The target is a DUF1488 domain-containing protein from Burkholderiales, or possibly one domain of it: MKPAAFYDLSSGTIRFWVLVDEQFVGASVRRESLHYRYSPHNTNDDPLQTFQAHTEELEGIVRRRIASGSREPVMLRDHDLMAG

The starting binder is an antibody Fv: VH: DVQLQESGPGLVKPSQSLSLTCTVTGYSITSLAAWNWIRQFPGNELEWMGYITFDGVIEYNPSLKSRISITRDTSKNQFFLQLNPVTTEDTATYYCARSGQRGTRKHYWGQGTLVTVSA VL: DIKMTQSPSLMSASPGEKVTMTCSASSSVDEVYWYQQKPRSSPKPWIYLTDNLYSGVPARFSGSGSGTSYSLTISSMEAEDAATYYCQQNTFLPKTFGAGTKLEIK

Binder residues carry H: for the heavy chain or L: for the light chain, and target residues have no prefix. Numbering is sequential along each chain. Every structure and outcome here is computed, and none comes from a binding measurement.

The site centres on a target helix bearing R63, R64, I66, A67 and S68, and on the following loop, G69 to E72. At the start, H:L32 and H:F54 lie against R63 and A67, H:D55 forms a salt bridge with R64, and H:A34 and H:G100 make backbone hydrogen bonds to A67. H:R102 pairs with E72, while the light chain meets R65, S68, G69, R71 and R77. Each mutant is made from the best design so far and compared with it.

Q: What happens when H:L32K in CDR-H1 is combined with L:L49F in CDR-L2?

A: The result is a large predicted loss, and neither swap is kept. H:L32 rests on R63 and A67, and L:L49 on R71. Lysine would bring positive charge near an arginine, and phenylalanine adds bulk beside the loop. Either could be responsible, but the mutant cannot be placed reliably on the target, so its contacts are unknown.

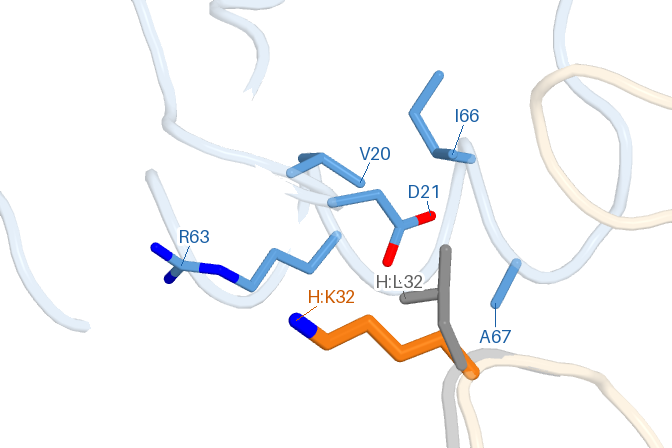
H:L32K near R63, I66 and A67, with the old side chain in gray, the new one in orange and target residues in blue. Here and below, any dashes link polar atoms that lie close in one sampled model; the text goes by what most predictions agree on, which may be fewer bonds.

Q: How does the design respond to H:R102M in CDR-H3 with L:F92Y in CDR-L3?

A: The pair is expected to reduce affinity sharply and is dropped. H:R102 bonds to the V20 backbone, touches I66 and pairs with E72, whereas L:F92 only grazes R77. No dependable binding geometry emerges. Methionine cannot reproduce arginine's polar contacts, which is a plausible cause, though the swaps are not separated.

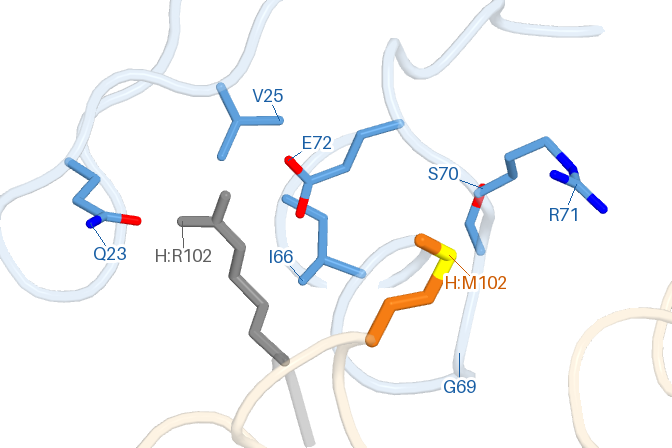
H:R102M beside I66 and the target loop from G69 to E72.

Q: What if H:L32K is paired with H:T53D in CDR-H2?

A: Again there is a large predicted loss, and the starting design stays. H:T53 lightly brushes R64, so an aspartate might seem well placed, but the model finds no convincing arrangement for the complex. The lysine shared with the first mutant casts suspicion on replacing the leucine over R63 and A67, without proving it responsible.

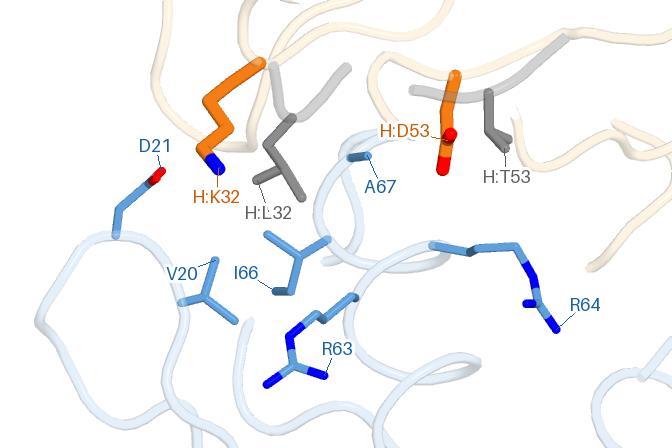
H:L32K and H:T53D with target residues R63, R64, I66 and A67.

Q: What do H:Q101R in CDR-H3 and L:L93Y in CDR-L3 do together?

A: They give a predicted gain, and both are carried forward. Neither old residue holds a steady contact. Now H:R101 lies along I66 and forms a salt bridge with E72, suiting arginine's long stem and charged tip, while L:Y93 hydrogen bonds to the S68 backbone.

The binder also shifts. H:R102 leaves I66 for G69 and S70, close to the like charge of R71, and H:A34 and H:G100 lose their bonds to A67. The new contacts apparently outweigh these costs, though neither swap can take sole credit.

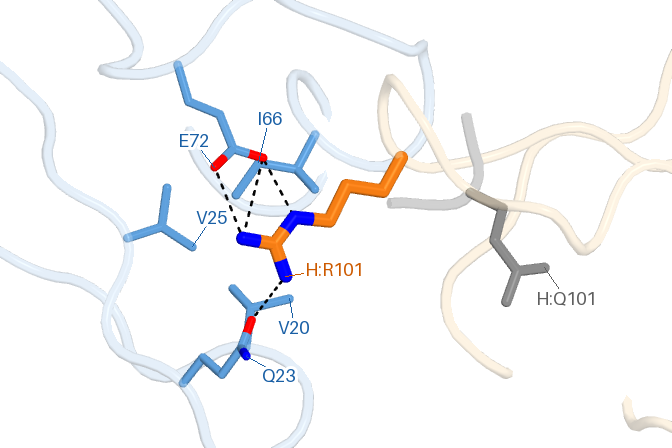
H:Q101R among target residues V20, Q23, V25, I66 and E72.

Q: What follows from H:D55W in CDR-H2 plus H:G100V in CDR-H3?

A: Predicted affinity falls steeply, so both are discarded. In the best design so far, H:D55 pairs with R64 and H:G100 bonds backbone to backbone with G69. Tryptophan removes the complementary charge, and valine may crowd a close backbone approach. Both explanations are inferences, since the mutant's placement is uncertain.

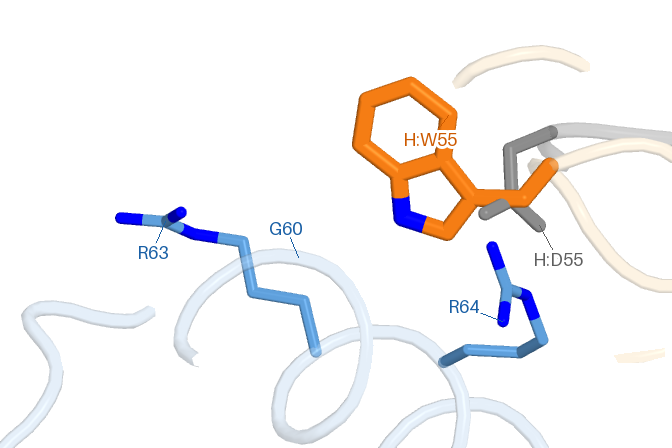
H:D55W, laid onto the earlier design's pose, near G60, R63 and R64.

Q: What is the effect of H:L32Y alone?

A: This swap is expected to reduce affinity greatly and is rejected. The leucine now sits against I66 and A67, and with tyrosine there is no trustworthy model of the complex. A compact hydrophobic side chain probably fits this patch better than a large ring with a polar tip, a reading that also fits the lysine mutants.

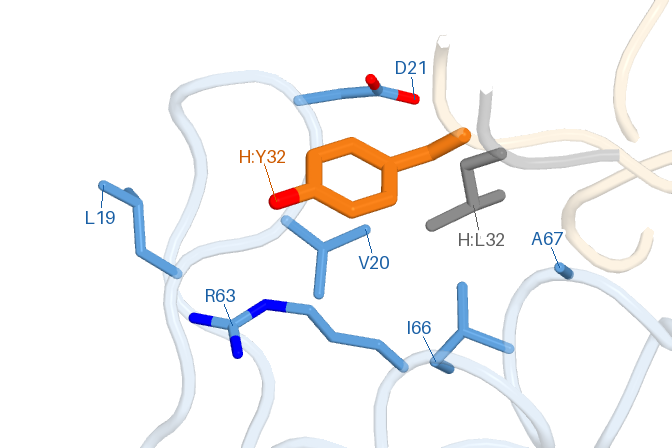
H:L32Y near target residues V20, D21, R63, I66 and A67.

Q: How does H:S99L in CDR-H3 fare alongside L:Y93T?

A: A large predicted loss rules the pair out. H:S99 just reaches A67, and L:Y93 bonds to the S68 backbone. Leucine may be too bulky so near the helix, and threonine may be too short to replace tyrosine. The mutant's structure is too uncertain to distinguish these possibilities.

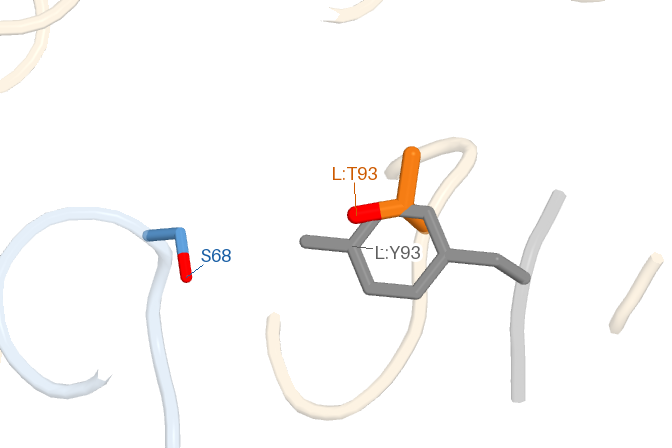
L:Y93T shown with target residue S68.

Q: What does H:F54L in CDR-H2 change?

A: Predicted affinity is essentially unchanged, and phenylalanine stays. Its ring covers R63, R64 and A67, which leucine only skims. Elsewhere, H:R101 gains a salt bridge with D21. That may offset the lost packing, or the ring may simply be dispensable when another hydrophobic group replaces it.

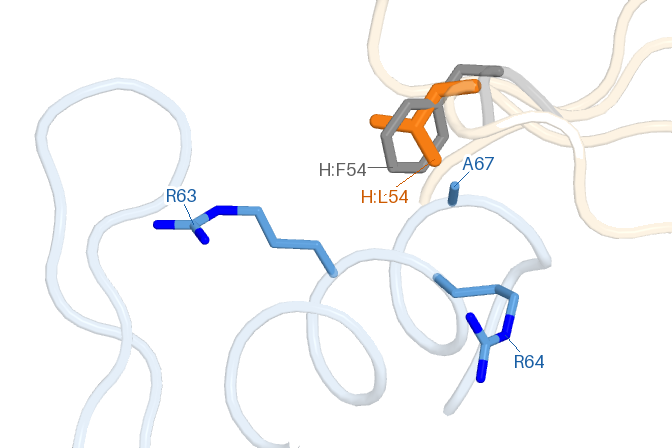
H:F54L beside R63, R64 and A67 of the target helix.

Q: What happens with L:Y93F, which differs only by a hydroxyl?

A: It brings a predicted loss, so tyrosine is retained. Phenylalanine gives up the hydrogen bond to the S68 backbone and settles against H79. H:Y51 also loses its bond to S68. New bonds from H:G100, H:R101 and L:Y33 to the target backbone do not compensate, suggesting that polar contact with S68 matters in this design.

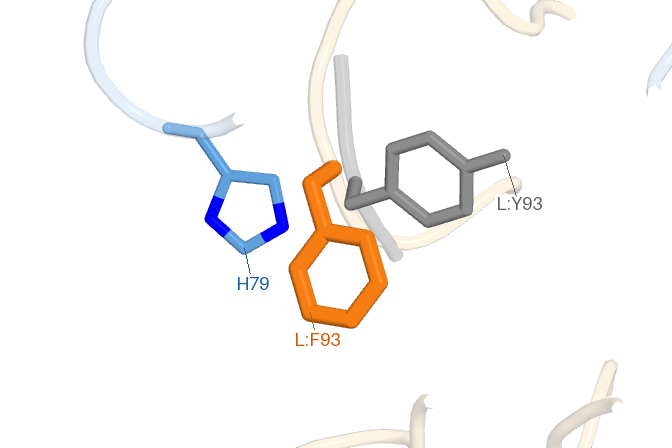
L:Y93F near target residue H79, with the old binder laid onto the new pose.

Q: How does H:Y51R in CDR-H2 affect the design?

A: It is expected to enhance affinity and joins the best design so far. Tyrosine both presses against S68 and hydrogen bonds to it, whereas arginine keeps only the hydrogen bond. A flexible donor might suit the site better than a rigid ring, but the contacts alone do not explain the gain.

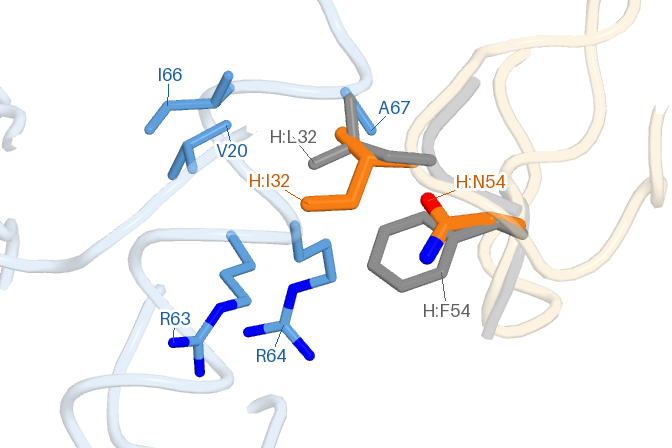
H:L32I and H:F54N near target residues V20, R63, R64, I66 and A67.

The mutant with H:L32I and H:F54N comes just before H:Y51R in the series, so it is made from the design that still has H:Y51.

Q: On that design, what comes of H:L32I with H:F54N?

A: The pair gives a predicted loss and is not kept. Isoleucine retains leucine's contacts with I66 and A67 and also reaches V20 and R63. Asparagine, however, keeps only a faint contact with A67, giving up the ring's packing on R63 and R64, and the H:Y51 bond to S68 disappears. Lost hydrophobic cover at H:54 is a plausible cause, given that leucine is tolerated there, but neither swap is isolated.

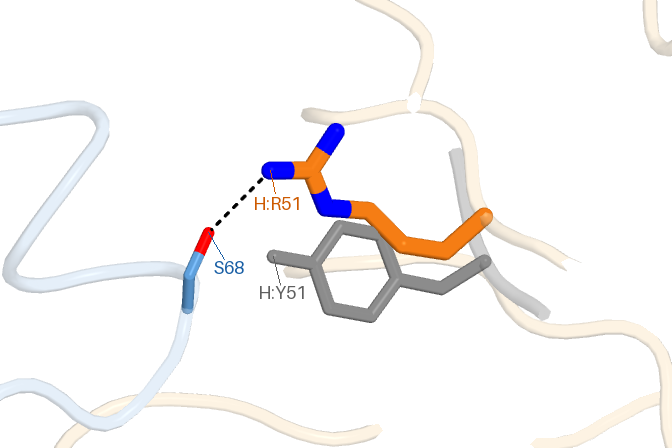
H:Y51R shown with target residue S68.

Q: With H:R51 in place, what do H:V57F in CDR-H2 and H:R102G produce?

A: Together they yield a predicted gain, and both are adopted. H:F57 keeps valine's contact with R64 and extends to G84. Glycine at H:102 gives up most contact with the loop but removes a positive charge beside R71. H:G100 bonds to the A67 backbone, L:Y33 bonds to that of G69, and H:R105 pairs with D21. Meanwhile H:R51 loses its bond to S68, and L:D30 its packing and salt bridge with R71.

Broader packing or reduced repulsion could account for the result. Unlike the earlier methionine mutant, this one has an arginine at H:101, which may make H:R102 expendable.

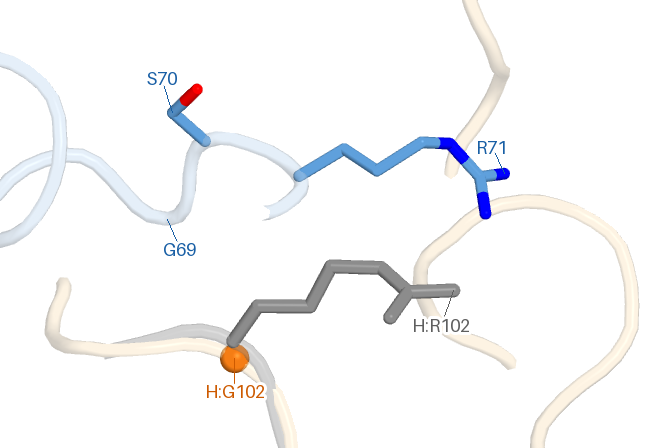
H:R102G beside target loop residues G69, S70 and R71.

Q: What about L:E31W in CDR-L1 with L:Y93N?

A: The prediction stays about level, and neither swap is taken up. Tryptophan trades a salt bridge with R71 for packing against S70 and R71. L:Y93, which by now rests on H79, becomes an asparagine with no lasting contact. The effects may cancel, or both positions may be tolerant in this arrangement.

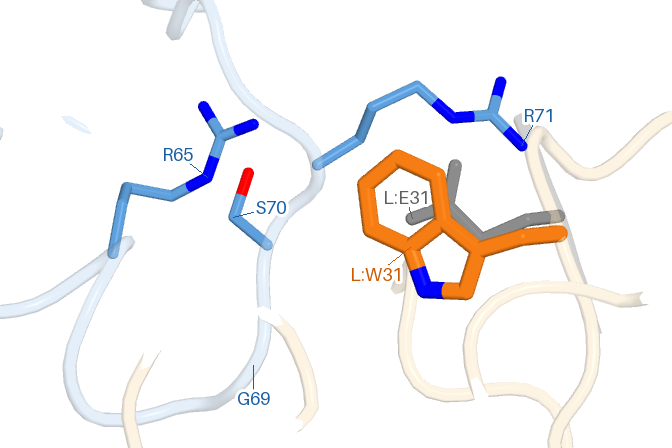
L:E31W near target residues R65, G69, S70 and R71.

Q: How do H:F57S and H:G100Y perform together?

A: They are expected to reduce affinity substantially and are set aside. Serine hardly reaches R64 and loses G84. H:Y100 keeps the backbone bond to A67 and adds a hydrogen bond to D21, but H:R101 loses its salt bridge to D21, H:T53 leaves R64 and L:Y93 leaves H79. Lost packing, disruption by the new ring, or both could explain the drop.

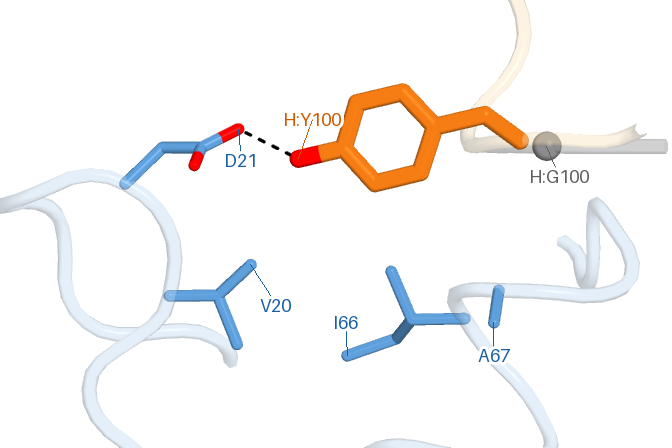
H:G100Y among target residues V20, D21, I66 and A67.

Q: What does the single swap H:S99A do?

A: There is no appreciable predicted change, and serine remains. It lightly touches A67 and S68, while alanine sits more snugly on S68. Taken with the mutant containing H:S99L, this suggests that small size matters more here than the hydroxyl.

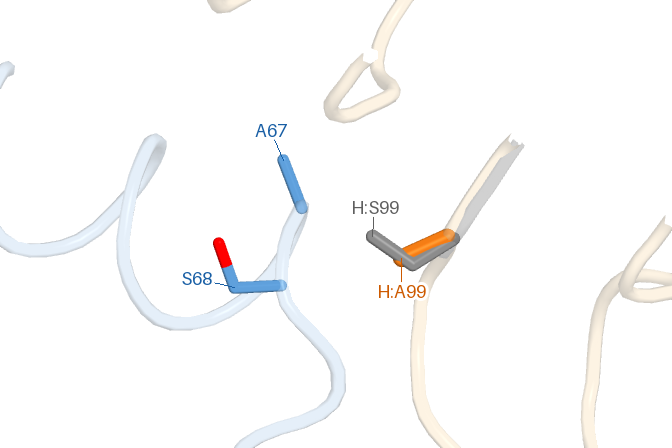
H:S99A next to target residues A67 and S68.

Q: What results from H:G102Y with L:Y33L in CDR-L1?

A: The pair is expected to enhance affinity, and both swaps are kept. Where glycine only grazes G69, tyrosine lies across G69 and S70, covering the loop without placing a positive charge near R71. L:L33 has no stable target contact and loses the bond to the G69 backbone, but L:N90 now supplies one. H:A34 also gains packing on S68. The contribution of each swap is unresolved.

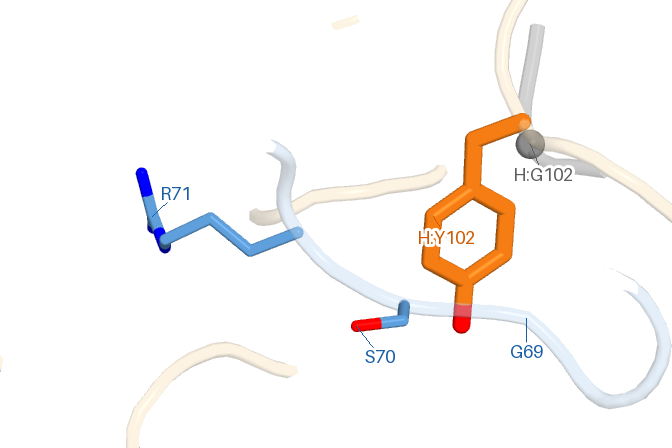
H:G102Y alongside target residues G69, S70 and R71.

This last mutant is the best overall, with a large predicted gain over the start. It carries H:Y51R, H:V57F, H:Q101R, H:R102Y (by way of glycine), L:Y33L and L:L93Y.

Its sequence is: VH: DVQLQESGPGLVKPSQSLSLTCTVTGYSITSLAAWNWIRQFPGNELEWMGRITFDGFIEYNPSLKSRISITRDTSKNQFFLQLNPVTTEDTATYYCARSGRYGTRKHYWGQGTLVTVSA VL: DIKMTQSPSLMSASPGEKVTMTCSASSSVDEVLWYQQKPRSSPKPWIYLTDNLYSGVPARFSGSGSGTSYSLTISSMEAEDAATYYCQQNTFYPKTFGAGTKLEIK

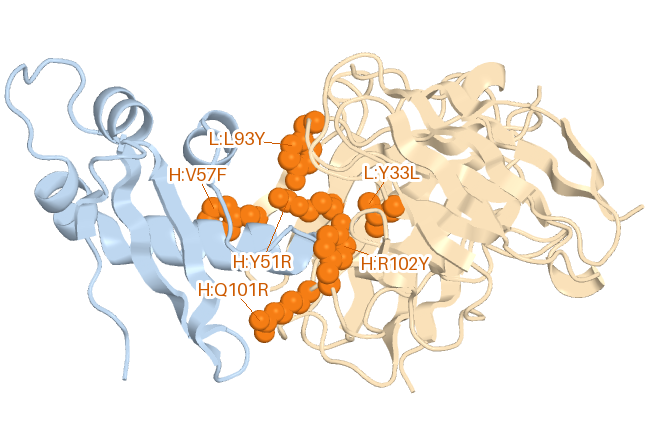
The final complex, with the target in pale blue, the binder in pale orange and side chains that differ from the start as orange spheres.

The predictions favor a binder that covers the target helix with hydrophobic side chains: a compact one at H:32 against R63 and A67, phenylalanine or leucine at H:54, and phenylalanine at H:57, with H:D55 answering the charge of R64. They favor small residues at H:99 and H:100, where CDR-H3 approaches the A67 backbone, and arginine at H:101 to span I66 and E72. Around S68 and the loop, the preferred combination is hydrogen bonding from H:R51 and L:N90 with a neutral ring at H:102. Tyrosine is preferred to phenylalanine at L:93, though that position later appears more tolerant.

The predictions argue against tyrosine at H:32. Less certainly, because the swaps come in pairs, they also discourage lysine there, bulk at H:99 or H:100, small polar residues at H:54 or H:57, removing the acid at H:55, and holding a positive charge close to R71.